Interviewer: A phenylalanine sits on a strand of our target, UPF0213 protein C3430_21400 from Gammaproteobacteria. The binder is a 123-residue nanobody, numbered sequentially along its chain.

The target sequence: MTSWYLYLIRTADNMLYTGITTDVERRYKQHQSGKGAKALRGKGELTLAFSAPVGDRSLALRVEYRIKKLTKRQKEQLVAEGEGFAALVSSLQTPALKND

The starting nanobody: EVQLVESGGGLVKPGGSLRLSCAASGFSINTRVMAWFRQAPGKEREFVSAIKLDGNTYYADSVKGRFTISRDNAKNSLYLQMNSLRAEDTAVYYCAAEYASYNFGRASPEDVWGQGTLVTVSS

Predicted starting complex, target first:
């Protein structure tokens, strides 16, 4: 099975866009060329600020949901340090069998 | 296919300089954390320097002020300028492209590695 990645793209106005993909380079180039997400069109130069493997699509969607809820400051911490990302992914791999 | 090829190693006297190069193919080097590691005989591979996606650079304490990491996106190449070389810098130097942009400076089985280039610092 192909692994999914979580990535963050920084816009020229210094915002961070969250996405998932199986091919970060291809998706980043799509965004750069204006053929990607509508939210990134017209946002000037785009740079890839974060990329990390997650796992299957279901896990990647859950990770994406969690990351999209972070504040800008929390996303910047992720870009700078990456601390806690592996633990977040690991916590979402464990099926919620009870108590959740 | 993703490939990294190091070059520029050699024999140099203490206090000398060398510039290592790493040519990347199959991916754009600004889409991954690029790093240099080194391994001296009988020792574990250790972190030397990294350049993150945004261009920020990081160095092991043992090389700070002496080594400079850089990249040239147009040539798709990574460099390590090594100045004021010491005998303890003798090692095989490896270029790496790290799949995860967190925990940089840690070796991972999933990272892409070059074959290495030998640097010998000796009188």

How should I take your answers?

Designer: Structures and binding effects alike are computed, not measured, and may be mistaken.

Interviewer: What does K52P/S101Q do to binding strength?

Designer: Predicted strength decreases, so the starting design remains the baseline. The edits put proline in the binder's CDR2 loop and a longer polar side chain in CDR3. Neither design has a reliable placement on the target, so contacts can't explain the drop.

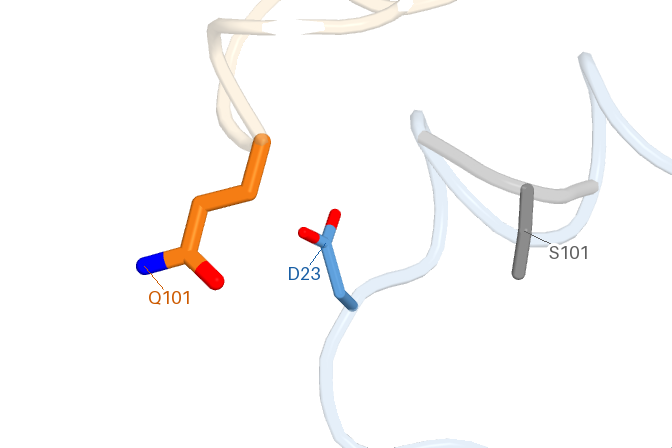
S101Q near target Asp23, with the old binder laid onto the new pose, the old side chain gray, the new one orange and the target blue. Each close-up shows one of several predicted models, with close polar atoms joined by dashes; some don't hold up in repeat predictions, and the text doesn't count them.

Interviewer: Suppose the baseline acquires S101G. Which way does binding move?

Designer: Downward, the prediction says, and the baseline stays. Glycine removes serine's hydroxyl and may loosen CDR3, but there is still no dependable pose to check that against.

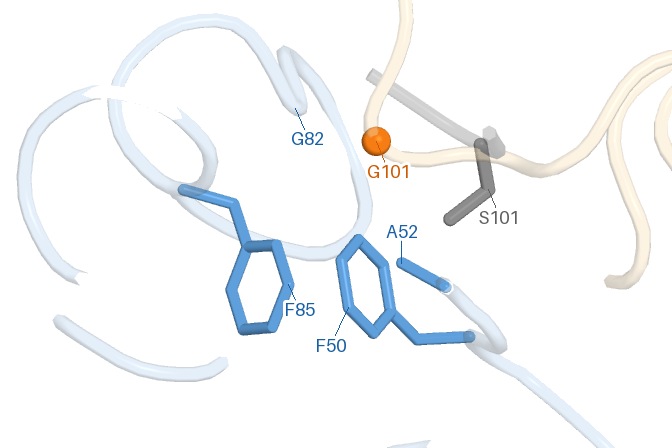
S101G with target Phe50, Ala52, Gly82 and Phe85, the old binder laid onto the new pose.

Interviewer: After L53M/T57P, does binding go down or up?

Designer: It is predicted to go up, and this variant becomes the baseline. A well-defined pose now appears, with binder Met53 in CDR2 resting against target Leu48 and Phe50. Flexible, unbranched methionine may fit that hydrophobic stretch of strand better than leucine. Binder Pro57 makes no consistent target contact, though it could stiffen CDR2. The edits arrive together, so neither can claim the gain.

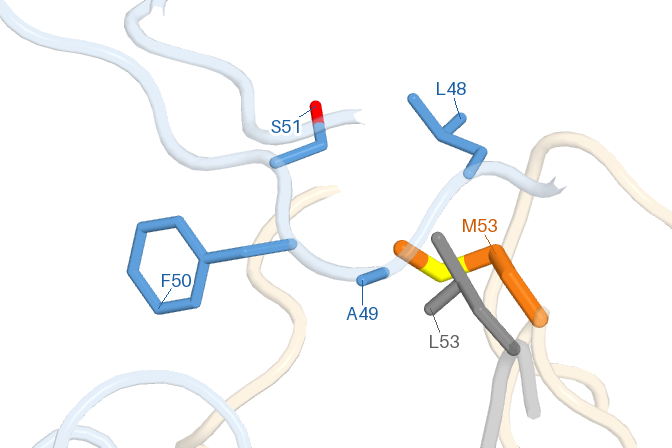
L53M with target Leu48, Ala49, Phe50 and Ser51.

Interviewer: Where does S28P/A100G land relative to that baseline?

Designer: Far below it in predicted binding. In the baseline, binder Ser28 in CDR1 hydrogen-bonds to Glu25 and Lys29 on a target helix, and its backbone also bonds to Glu25. Binder Ala100 in CDR3 only grazes target Ser51, Ala52 and Pro53. The variant has no clear pose. Proline lacks both the hydroxyl and the backbone NH, a plausible cause, but glycine's flexibility may contribute.

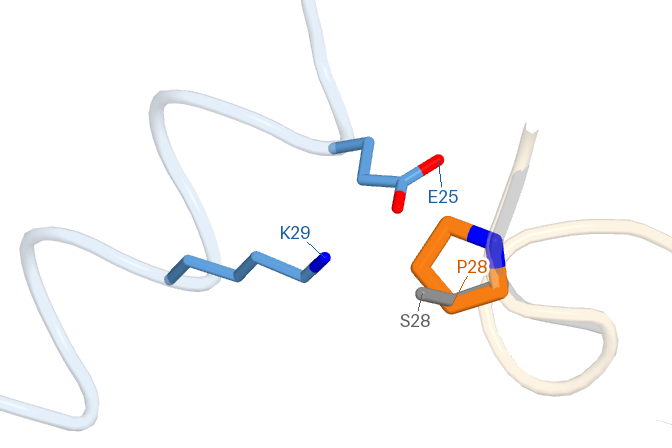
S28P with target Glu25 and Lys29, the variant laid onto the earlier pose.

Interviewer: Is S101I good or bad news for binding?

Designer: Bad news: predicted binding suffers greatly. Binder Ser101 lies against target Phe50 and pairs backbone to backbone with target Ser51, while its hydroxyl also bonds to the Ser51 backbone. With isoleucine the placement becomes uncertain. I infer that this spot needs a small side chain with a hydroxyl, which would also fit glycine's poorer showing.

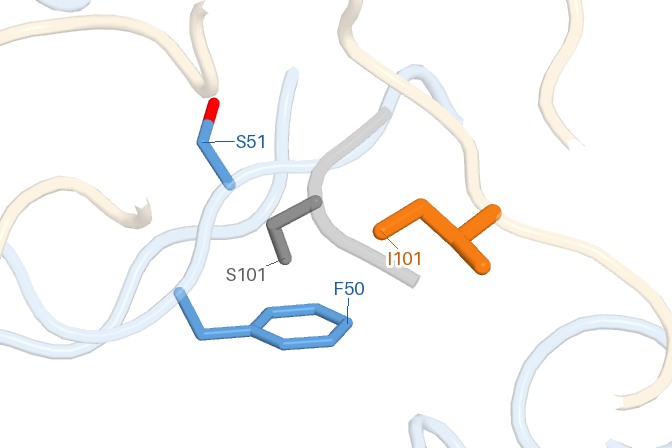
S101I with target Phe50 and Ser51, the variant laid onto the earlier pose.

Interviewer: Would T31N disrupt binding or enhance it?

Designer: A severe disruption is predicted. Binder Thr31 in CDR1 hydrogen-bonds to target Glu25 and nestles against both it and target Tyr28. Asparagine can hydrogen-bond too, but it has a different reach and no methyl group, which may be why the variant finds no settled position.

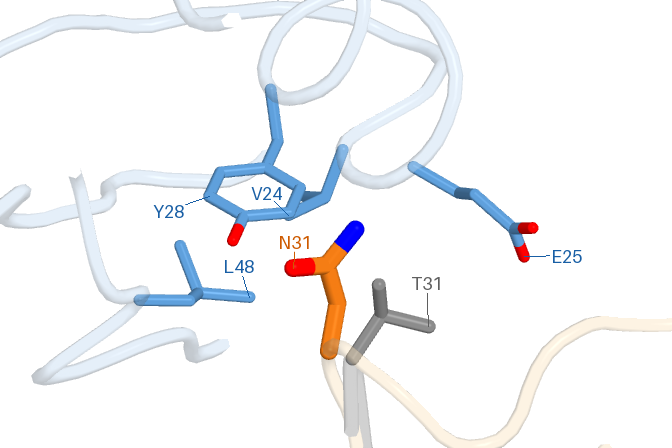
T31N with target Val24, Glu25, Tyr28 and Leu48, the variant laid onto the earlier pose.

Interviewer: What is the impact of K52Y/Y102F?

Designer: Computed binding strength decreases sharply. Binder Lys52 hydrogen-bonds to the backbone of target Val79, and binder Tyr102 in CDR3 sits against target Phe50, Ala52, Gly82 and Phe85. The variant trades lysine's slender, charged side chain for a ring and strips the hydroxyl from position 102. No trustworthy pose remains, and this variant can't separate the two effects.

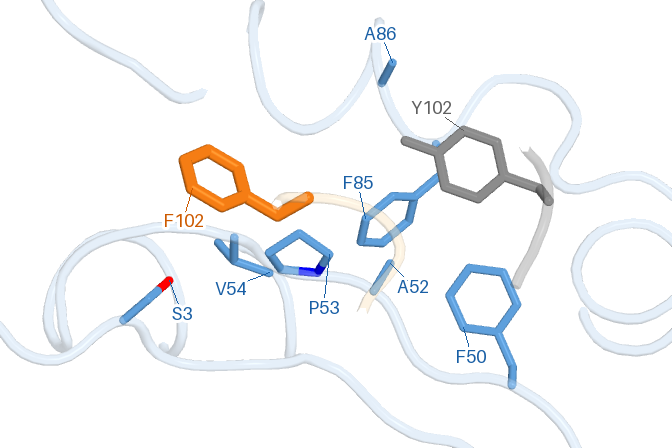
Y102F with target residues including Phe50, Ala52 and Phe85, the variant laid onto the earlier pose.

Interviewer: If the baseline takes on R32Y, where does binding go?

Designer: Steeply downward, as modelled. Binder Arg32 in CDR1 has no lasting contact with the target, yet tyrosine there leaves the pose unresolved. The contacts don't explain this one.

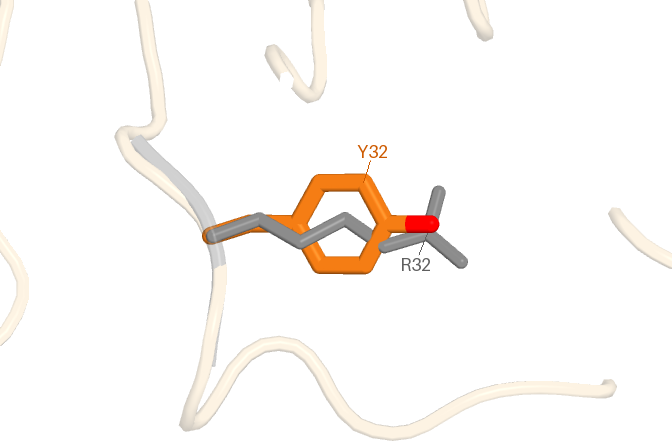
R32Y, the variant laid onto the earlier pose, with no target residue close enough to draw.

Interviewer: Does binding fall or rise after Y99R?

Designer: It is predicted to rise a great deal, so Y99R joins L53M/T57P in the baseline. Binder Tyr99 in CDR3 only brushes target Tyr5, Ser51 and Ala52. Arg99 hydrogen-bonds to target Tyr5 and leans on target Pro53, while binder Ala100 now settles against target Ala52. Arginine's long stem and polar tip seem to turn a loose approach to these strands into a specific fit.

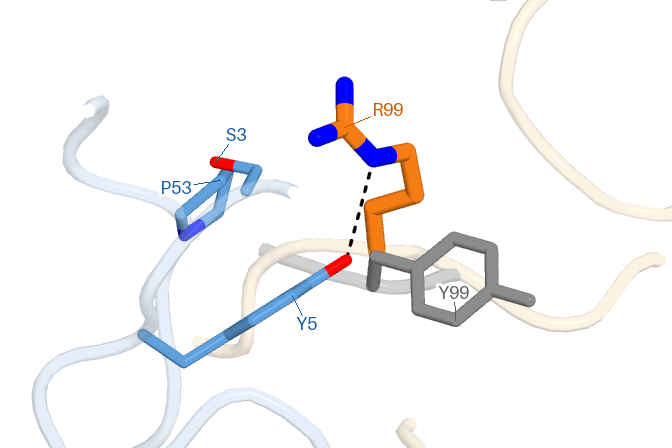
Y99R with target Ser3, Tyr5 and Pro53.

Interviewer: Where does E98S stand against the new baseline?

Designer: Far below it, by prediction. Binder Glu98 in CDR3 holds no steady contact with the target, but the serine variant can't be placed reliably. Glutamate might support the loop's shape, though the interface offers no explanation.

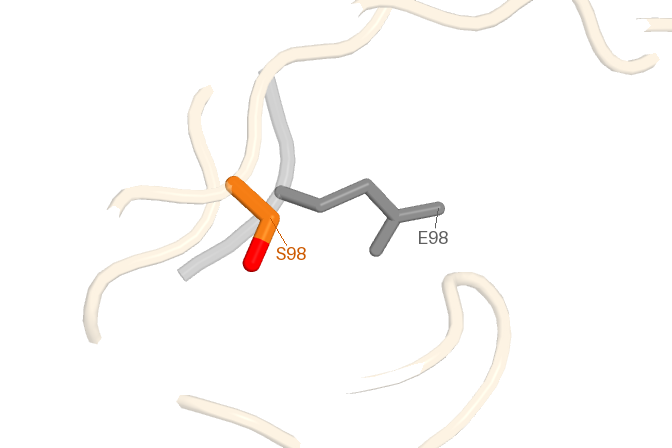
E98S, the variant laid onto the earlier pose, with no target residue close enough to draw.

Interviewer: What kind of news is R99M for binding?

Designer: Bad news, with a large predicted loss. Methionine keeps much of the length of binder Arg99 and could in principle lie against target Pro53, but it cannot donate a hydrogen bond to target Tyr5. The pose turns doubtful. Since tyrosine also does worse here, arginine's charged tip and reach probably matter together.

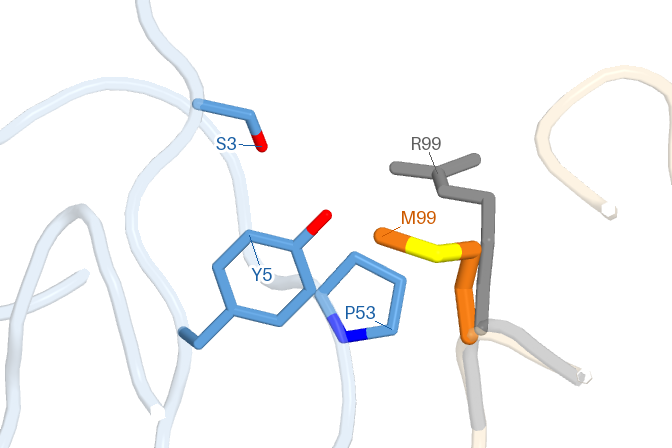
R99M with target Ser3, Tyr5 and Pro53.

Interviewer: Would F27N/Y102F hinder binding or help it?

Designer: It is expected to hinder it badly. In CDR1, binder Phe27 hardly reaches target Glu25, whereas Asn27 presses against it and forms a hydrogen bond. Binder Phe102 keeps target Phe50, Gly82 and Phe85 but loses Ala52, and binder Arg99 no longer packs against target Pro53. The CDR3 losses may outweigh the new bond, but I can't judge F27N on its own.

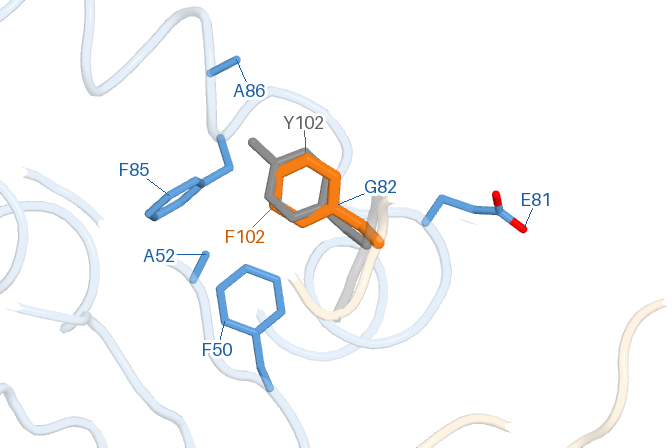
Y102F with target Phe50, Ala52, Glu81, Gly82, Phe85 and Ala86.

Interviewer: How does S101H/Y102R affect binding strength?

Designer: Modelled strength decreases greatly, and the pose is no longer clear. Histidine puts a ring where binder Ser101 fits closely against target Phe50 and Ser51. Arginine brings a charge to the largely nonpolar patch that binder Tyr102 covers. Either could be responsible.

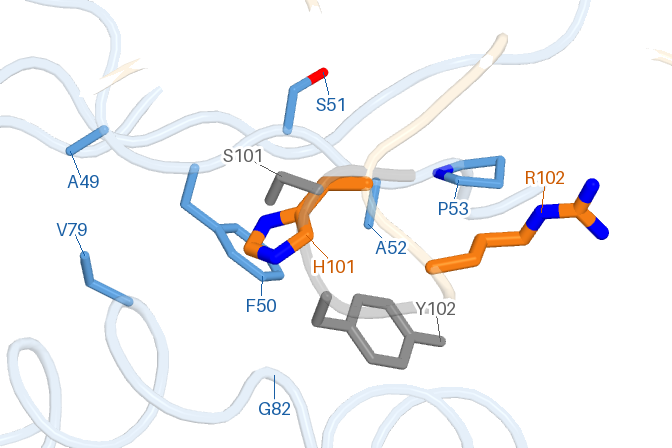
S101H/Y102R with target residues including Phe50, Ser51, Ala52 and Gly82.

Interviewer: Imagine the baseline with M53K. Which direction does binding take?

Designer: Far downward, in the prediction. Binder Met53 lies on target Leu48 and Phe50, and the lysine variant has no convincing placement. Both side chains are long and flexible, so the likely trouble is a charge against that hydrophobic surface.

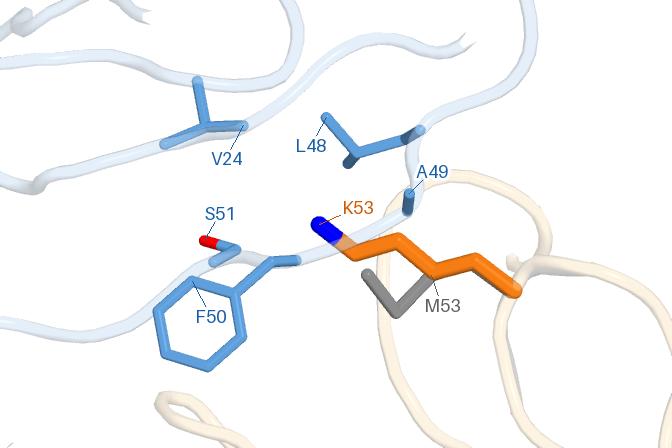
M53K with target residues including Leu48 and Phe50, the variant laid onto the earlier pose.

Interviewer: With Y102F alone, does binding go down or up?

Designer: Predicted binding goes down, by a lot. Binder Phe102 touches target Phe50, Ala52, Gly82 and Phe85 just as tyrosine does. This isolates the hydroxyl as important, although it shows no hydrogen bond to the target and the contacts don't reveal its role. The edit could therefore account for the losses with K52Y/Y102F and F27N/Y102F, leaving the effects of its partners unknown.

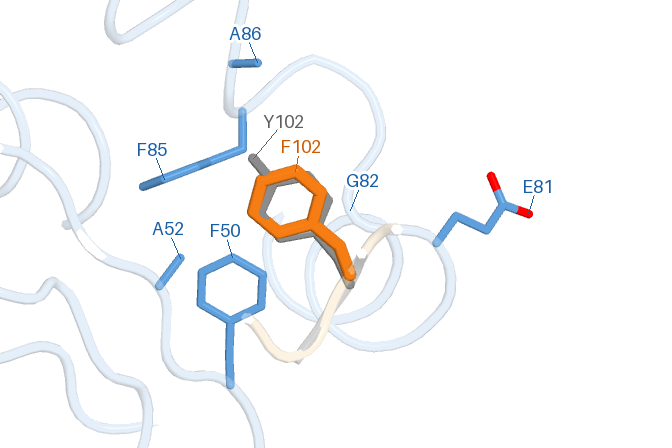
Y102F with target Phe50, Ala52, Glu81, Gly82, Phe85 and Ala86.

Interviewer: Where does G105R land relative to the baseline?

Designer: Far above it in predicted binding, and the edit is kept. Neither glycine nor arginine at this position in the binder's CDR3 touches the target consistently, so contacts don't account for the gain. Replacing glycine may restrain the loop, or the added charge may help, but both ideas are conjecture.

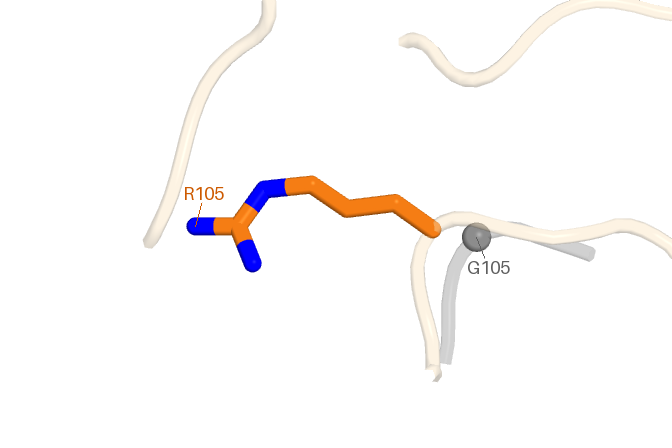
G105R, with no target residue close enough to draw.

Interviewer: Which design comes out best overall?

Designer: The one carrying L53M/T57P/Y99R/G105R. It is predicted to bind far better than the start, with a confidently modelled interface.

Its sequence: EVQLVESGGGLVKPGGSLRLSCAASGFSINTRVMAWFRQAPGKEREFVSAIKMDGNPYYADSVKGRFTISRDNAKNSLYLQMNSLRAEDTAVYYCAAERASYNFRRASPEDVWGQGTLVTVSS

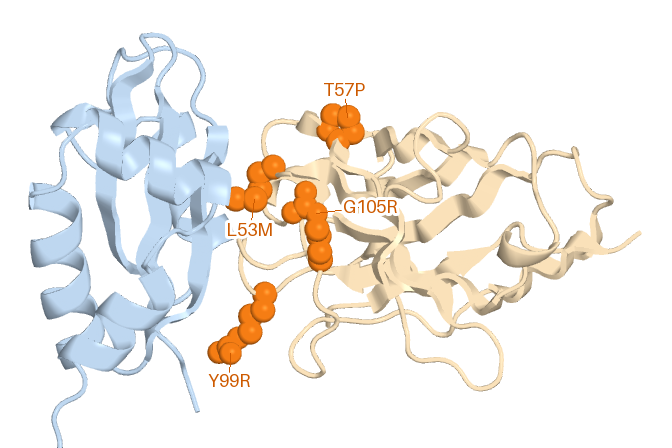
The whole final complex, target pale blue and binder pale orange, with the L53M/T57P/Y99R/G105R side chains as orange spheres.

Interviewer: So what does this target want from a binder?

Designer: The predictions favor surrounding target Phe50 with a flexible hydrophobic side chain, binder Met53, a small hydroxyl-bearing one, Ser101, and an aromatic one that keeps its hydroxyl, Tyr102. Ser101 also ties the binder to the backbone of target Ser51. Nearby, they favor the long, charged binder Arg99, which bonds to target Tyr5 and rests on Tyr5 and Pro53, with the small binder Ala100 against target Ala52.

Polar side chains hold the target's helices. Binder Ser28 bonds to target Glu25 and Lys29, binder Thr31 bonds to Glu25 while touching target Tyr28 and Leu48, and binder Lys52 reaches the backbone of target Val79.

In the binder, the predictions argue against lysine at 53, glycine or bulk at 101, and even modest swaps such as T31N and Y102F. They also favor Arg32, Glu98 and Arg105, so avoid assuming that a loop residue is free to change just because it makes no steady contact with the target.